The target was an archaeal peptidase S24/S26A/S26B/S26C domain-containing protein.

Target sequence: MDDHVHVRIRGHSMWPTYTDGQTVTFRLTKDASALTAGSVVLAQHPLKADVKVVKRIRHVEDDGRFFLEGDHPDPLGSEDSHNFGSVKPAAILAVADEDEA

Starting nanobody, numbered sequentially along the chain: QVQLVETGGGLVQPGGSLRLSCTASGFTVRNSVMNWVRQAPGKGLEWLSGILPGGGITSYADSVKGRFTISRDNAKNTLYLQMNSLQPDDTAVYFCARIYVPRGLRRKPTYDYWGQGTQVTVSS

This is the structural model for those sequences.
Amino acid sequence: MDDHVHVRIRGHSMWPTYTDGQTVTFRLTKDASALTAGSVVLAQHPLKADVKVVKRIRHVEDDGRFFLEGDHPDPLGSEDSHNFGSVKPAAILAVADEDEA
Amino acid sequence: QVQLVETGGGLVQPGGSLRLSCTASGFTVRNSVMNWVRQAPGKGLEWLSGILPGGGITSYADSVKGRFTISRDNAKNTLYLQMNSLQPDDTAVYFCARIYVPRGLRRKPTYDYWGQGTQVTVSS
């Protein structure tokens, strides 16, 4: 099954869930519309075509878009939906495996 | 009863060094995500550094990387912050804090315990 990607984490926005330089396996997704709050996702940055971000879905908007937020307790320096707004499901590229311990 | 007690703060001249200590009771530092956080006068909280359970992987804010070192002594259940090359804008109350990490991946980690803080003043 070749529907996974290995993502190298850069920066501290997901500390302590992920650390800078950590490699994490994500499952590629073709339809993210069923995702709920709590999922950790790899998403296309909506304003920067060559940038992807790893964030947590904080909540799902009434129109089905996802509000993304980092796990790091200090929000300064984190680029997430506070900066670029909620993202459409089509922007979600992959989802972290919930069974990882 | 969980308790965190910081010590080692004080007045230091620019360029100087201090080592802060945080002694924990009611839980084991080795098994916890431990952090140093500071609050400068009139500012919000600023995360400085953290250390993971077990193997002790460390992380640092860019503002202190290369100058500050987090460590722990598991036998004494104590967390340390070695601060070198201190400058006036490092003046703050310094707190140690524990982050609770929920089981699984579904919930975000959160701070659950804080020390009382120790004042560090960098001044001529």
């Amino acid at each position: 099954m070749d529907d996974h990607v290995h993502v190298r984490i850069r920066g501290h926005s997901m500390w302590p869930t992920y650390t800078d330089g950590q490699t994490v396996t994500f499952r590629l997704t073709k339809d993210a519309s069923a995702l709920t709050a709590g999922s950790v996702v790899l998403a296309q940055h909506p304003l920067k075509a060559d940038v992807k971000v790893v964030k947590r879905i904080r909540h799902v908007e009434d129109d089905g878009r996802f509000f993304l937020e980092g796990d790091h307790p200090d929000p300064l320096g984190s680029e997430d939906s506070h900066n670029f707004g909620s993202v459409k499901p089509a922007a979600i590229l992959a989802v972290a495996d919930e069974d990882e311990a | 009863q969980v308790q965190l007690v910081e010590t080692g703060g004080g007045l230091v001249q620019p360029g100087g060094s201090l080592r802060l200590s945080c002694t924990a009771s009611g839980f084991t530092v080795r098994n916890s995500v431990m952090n140093w956080v500071r609050q400068a006068p009139g500012k919000g909280l600023e995360w400085l550094s953290g250390i993971l359970p077990g193997g002790g992987i460390t992380s640092y804010a860019d503002s202190v990387k290369g100058r500050f070192t987090i460590s722990r002594d598991n036998a004494k259940n104590t967390l340390y912050l070695q601060m070198n090359s201190l400058q006036p804008d490092d003046t703050a109350v310094y707190f140690c804090a524990r982050i609770y990490v929920p089981r699984g991946l579904r919930r975000k980690p959160t701070y659950d315990y804080w020390g009382q803080g120790t004042q560090v003043t960098v001044s001529s």

All structures and binding effects were predicted by computation, and none was measured experimentally.

## Positions 106 and 111

In the model, mutating arginine 106 to lysine and tyrosine 111 to alanine, both in the binder's CDR3, appeared to leave binding about the same. Arg106 had hydrogen-bonded to target Thr36, Ser39 and the Ala37 backbone and formed a salt bridge with Glu98, whereas lysine only grazed the area. Ala111 gave up the packing on target Pro73. The contacts did not explain why these losses were tolerated. The starting design remained the parent.

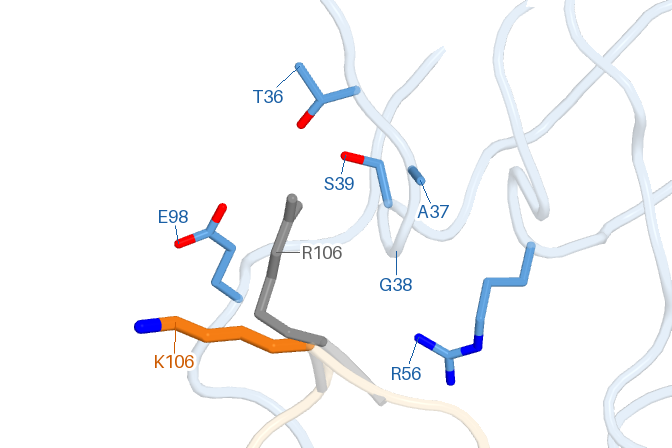
Arginine 106 to lysine, with the old side chain gray, the new one orange and target residues, including Thr36, Ser39 and Glu98, blue. Each close-up shows one of several predicted models, with close polar atoms joined by dashes; the discussion ignores those that don't recur across predictions.

## Positions 52 and 107

With leucine 52 to asparagine in CDR2 and arginine 107 to glycine in CDR3, predicted engagement of the target was essentially unchanged. Asn52 still rested against target Trp15. Arg107 had only brushed target Arg56, to which Gly107 made a backbone hydrogen bond. Neither original side chain seemed essential, and the parent stayed.

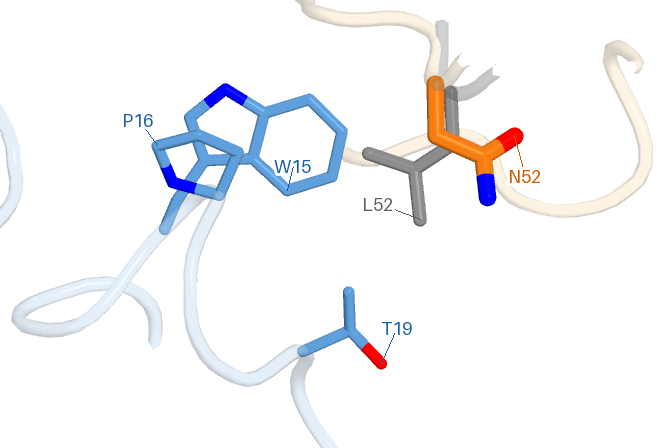
Leucine 52 to asparagine beside target Trp15, Pro16 and Thr19.

## Positions 35 and 106

Incorporating asparagine 35 to isoleucine in CDR1 with arginine 106 to lysine was predicted to reduce affinity. Ile35 replaced a hydrogen bond to target Trp15 with packing, while framework Trp47 and Tyr60 lost contacts with target Trp15 and His12, respectively. Lys106 kept only the links to target Ser39 and Glu98. Neither mutation was isolated, and both were dropped.

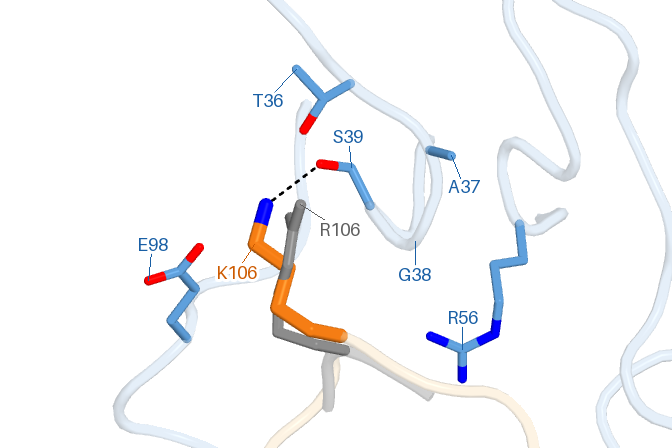
Arginine 106 to lysine among target Thr36, Ala37, Ser39 and Glu98.

## Glutamate at 107

Arginine 107 to glutamate appeared to make the modelled binder worse at binding and was not kept. Both side chains made only glancing contact with target Arg56, so direct contacts offered no explanation. A negative charge may have been unwelcome in a loop that also met target Glu69, Asp71 and Glu98.

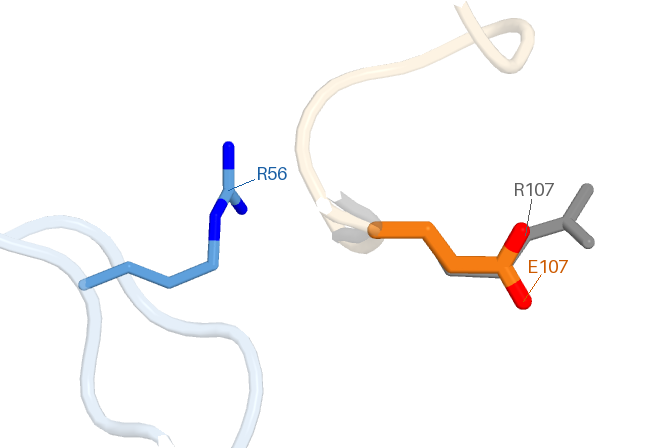
Arginine 107 to glutamate next to target Arg56.

## Tryptophan at 52

Predicted engagement by the leucine 52 to tryptophan variant waned. Leucine had packed against target Trp15; tryptophan also reached Pro16 and Thr19 and hydrogen-bonded to the Pro16 backbone. The added contacts did not account for the decline, though the large ring may have been costly to accommodate. The parent kept Leu52.

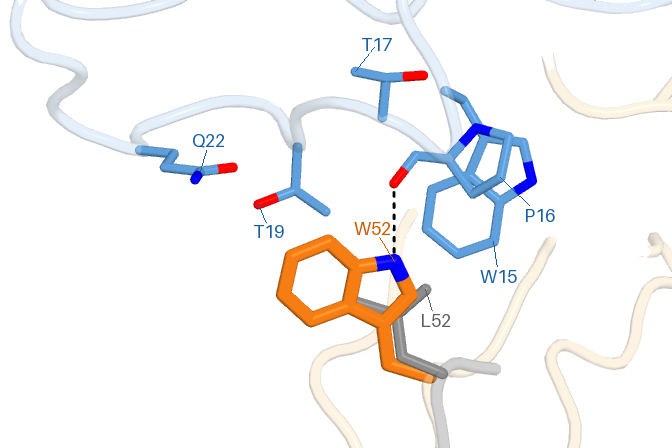
Leucine 52 to tryptophan with target Trp15, Pro16, Thr17, Thr19 and Gln22.

## Alanine at 50

Introducing glycine 50 to alanine in CDR2 lowered the expected affinity. Glycine had scarcely met target Trp15. The new methyl group pressed against it, while binder Asn35 lost its hydrogen bond and Ser59 its packing with that residue. Glycine, which was retained, probably left room for the ring to settle.

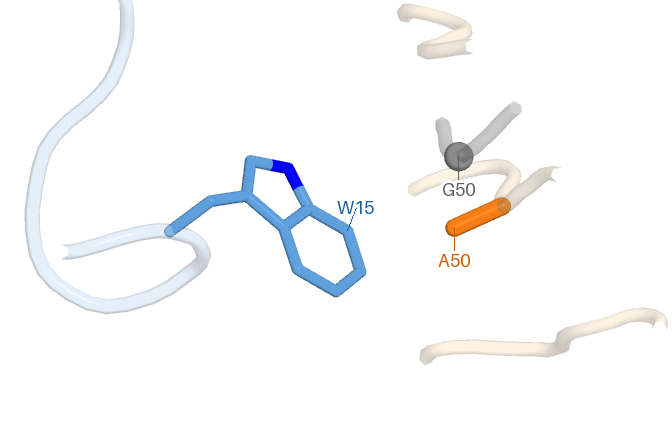
Glycine 50 to alanine beside target Trp15.

## Positions 50 and 106

In the model, glycine 50 to alanine combined with arginine 106 to lysine left the binder far worse at binding. The complex could not be placed reliably, so contacts could not be compared. The decline exceeded that of Ala50 alone, suggesting that Arg106 mattered more once the site around target Trp15 was disturbed. The pair was discarded.

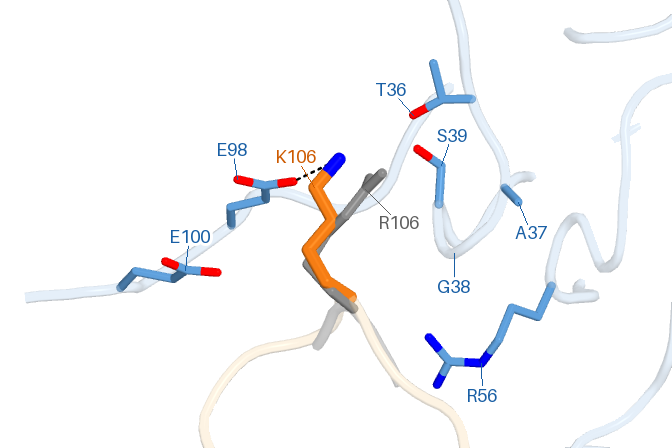
Arginine 106 to lysine with target residues including Ser39, Arg56, Glu98 and Glu100.

## Methionine at 99

Computed engagement by the isoleucine 99 to methionine variant held roughly steady. This CDR3 isoleucine had lain against target Pro16 and Pro73, and methionine kept only Pro16. Another hydrophobic side chain apparently sufficed, but the parent retained Ile99.

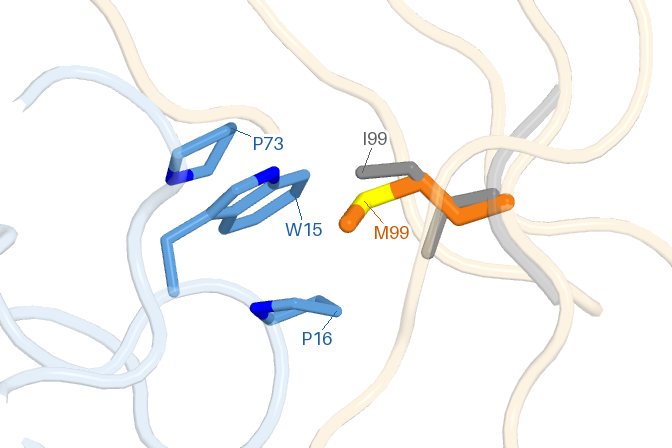
Isoleucine 99 to methionine near target Trp15, Pro16 and Pro73.

## Methionine at 50

Incorporating glycine 50 to methionine was predicted to weaken binding. Met50 added packing against target Trp15 and Pro73, but binder Asn35 and Trp47 lost their contacts with Trp15, and Tyr60 lost its backbone hydrogen bond to target His12. As with alanine, filling this space seemed to unsettle the neighbors, and the mutation was set aside.

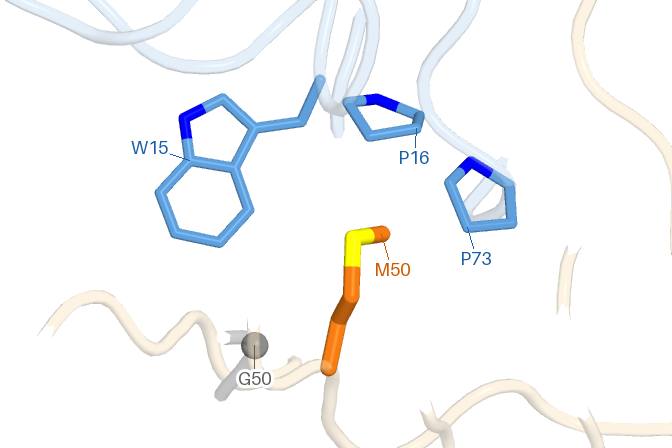
Glycine 50 to methionine with target Trp15, Pro16 and Pro73.

## Phenylalanine at 50

Glycine 50 to phenylalanine appeared to make modelled binding much worse and was rejected. No dependable bound arrangement emerged. Given the alanine and methionine results, a rigid ring plausibly crowded the space needed by target Trp15.

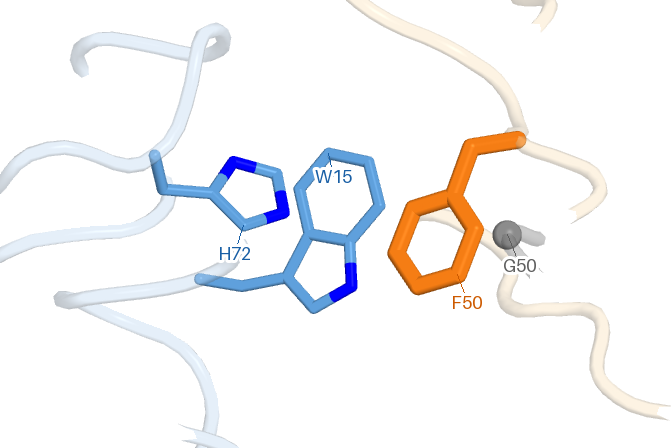
Glycine 50 to phenylalanine beside target Trp15 and His72.

## Positions 99 and 105

With isoleucine 99 to glutamate and leucine 105 to methionine in CDR3, predicted engagement fell sharply. Glu99 still touched target Pro16 and Pro73 and added a hydrogen bond to Trp15, but it put a charge in nonpolar surroundings. Met105 lost leucine's packing against target Val40 and Ala96 and its backbone hydrogen bond to Arg56. Binder Arg106 also lost its salt bridge. Either mutation could have been responsible, and neither was kept.

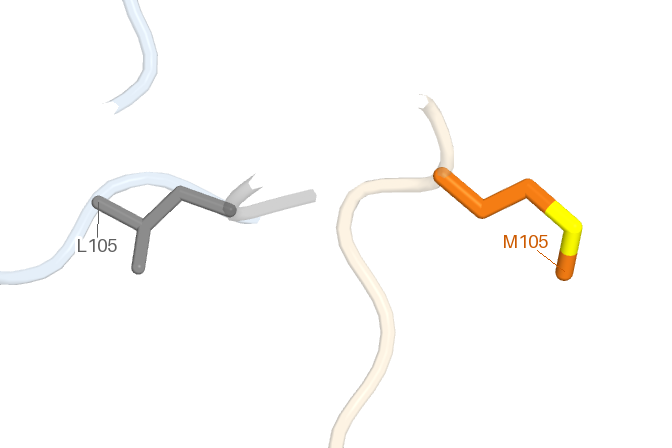
Leucine 105 to methionine, with the old binder laid onto the new pose and no target residue close enough to draw.

## Serine at 52

Introducing leucine 52 to serine made little difference to the expected affinity. Serine hydrogen-bonded to target Trp15 where leucine had packed. Binder Asn35, Trp47 and Ser59 lost contacts with that ring, but Trp47 gained target Pro73 and Ser59 gained target His72. These exchanges may have balanced out, and the parent was unchanged.

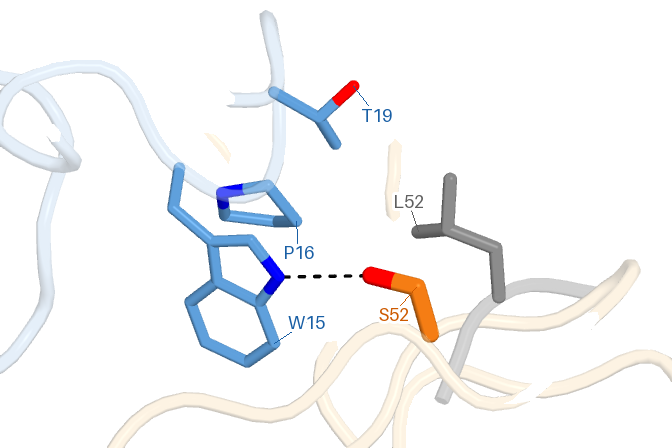
Leucine 52 to serine near target Trp15, Pro16 and Thr19.

## Positions 57 and 107

In the model, isoleucine 57 to threonine in CDR2 with arginine 107 to alanine appeared to improve binding, and this variant became the parent. Both positions only skimmed the target before and after. Elsewhere, binder Tyr111 gained a hydrogen bond to target Asp74, and Asn35 switched from hydrogen bonding to packing with target Trp15. The benefit may have been indirect and could not be assigned to either mutation.

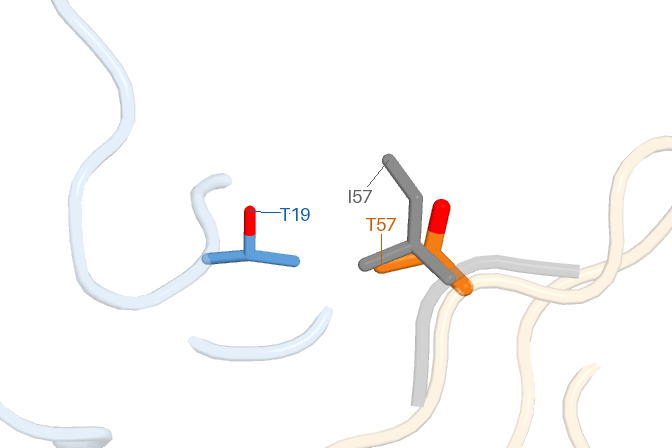
Isoleucine 57 to threonine beside target Thr19.

## Leucine at 111

Predicted engagement by the tyrosine 111 to leucine variant weakened relative to the new parent. Tyrosine had lain against target Pro73 and Asp74 and hydrogen-bonded to the latter; leucine made no lasting contact. Alanine had been tolerated earlier alongside Lys106, so tyrosine perhaps mattered more once that hydrogen bond had formed. Tyr111 stayed.

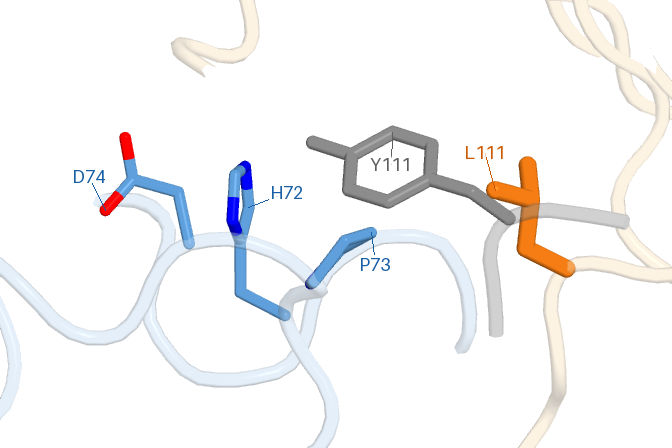
Tyrosine 111 to leucine with target His72, Pro73 and Asp74.

## Arginine at 105

Incorporating leucine 105 to arginine was predicted to boost affinity, and it was carried forward. Arginine kept leucine's packing against target Arg56 despite their like charges, and the backbone hydrogen bond moved from Arg56 to target Arg58. Binder Asn35 regained its hydrogen bond to target Trp15, and Ile99 its contact with target Pro16. A reseated loop, or attraction to an overall acidic target, may have outweighed the local repulsion.

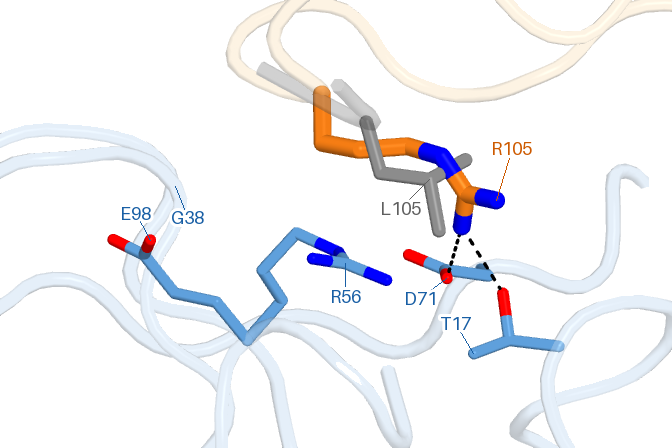
Leucine 105 to arginine among target residues including Gly38, Arg56, Asp71 and Glu98.

## Arginine at 104

Glycine 104 to arginine in CDR3 appeared to leave the modelled binder better at binding, and it was kept. Neither residue held a persistent target contact, so the cause was unclear. Longer-range attraction or reduced loop flexibility could have contributed.

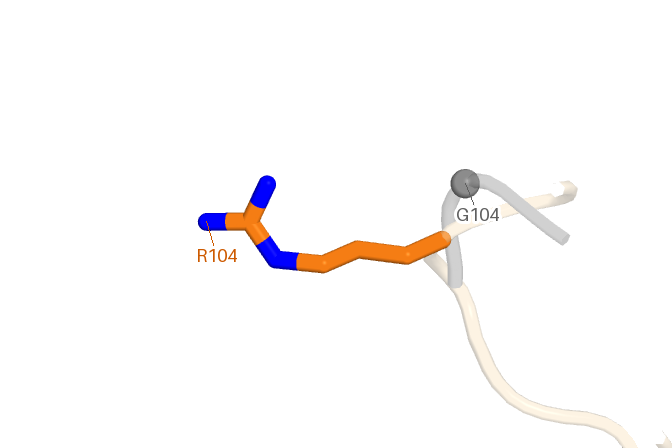
Glycine 104 to arginine, with no target residue near enough to draw.

## The resulting design and the target's preferences

The best design combined isoleucine 57 to threonine, glycine 104 to arginine, leucine 105 to arginine and arginine 107 to alanine. Its predicted binding was far better than that of the starting nanobody, and its interface was modelled with confidence.

Final sequence: QVQLVETGGGLVQPGGSLRLSCTASGFTVRNSVMNWVRQAPGKGLEWLSGILPGGGTTSYADSVKGRFTISRDNAKNTLYLQMNSLQPDDTAVYFCARIYVPRRRRAKPTYDYWGQGTQVTVSS

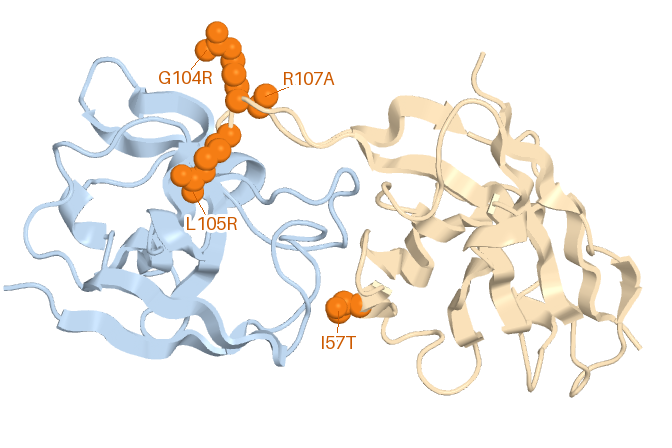
The whole final complex, with the target pale blue, the binder pale orange and side chains that differ from the start as orange spheres.

The predictions favored a close, uncrowded fit around target Trp15 and Pro16. It came from the binder's hydrophobic Val33, Trp47, Leu52 and Ile99, a hydrogen bond from Asn35, and the space left by Gly50. Binder Ser59 and the Tyr60 backbone hydrogen-bonded to target His12, and Lys65 paired with target Asp20. Position 52 also tolerated small polar residues, and position 99 tolerated methionine.

In CDR3, the favored design used Lys108 for a salt bridge to target Glu69, Pro109 against target Pro16 and Asp71, and Tyr111 against target Pro73 and Asp74. Arginine was preferred at 104 and 105, with the backbones of Arg105 and Arg106 holding target Arg58.

The predictions argued against enlarging binder Gly50 and against tryptophan at 52, glutamate at 107 or leucine at 111. Ile35, Glu99, Met105 and Lys106 warranted caution, though each was tested only alongside another mutation.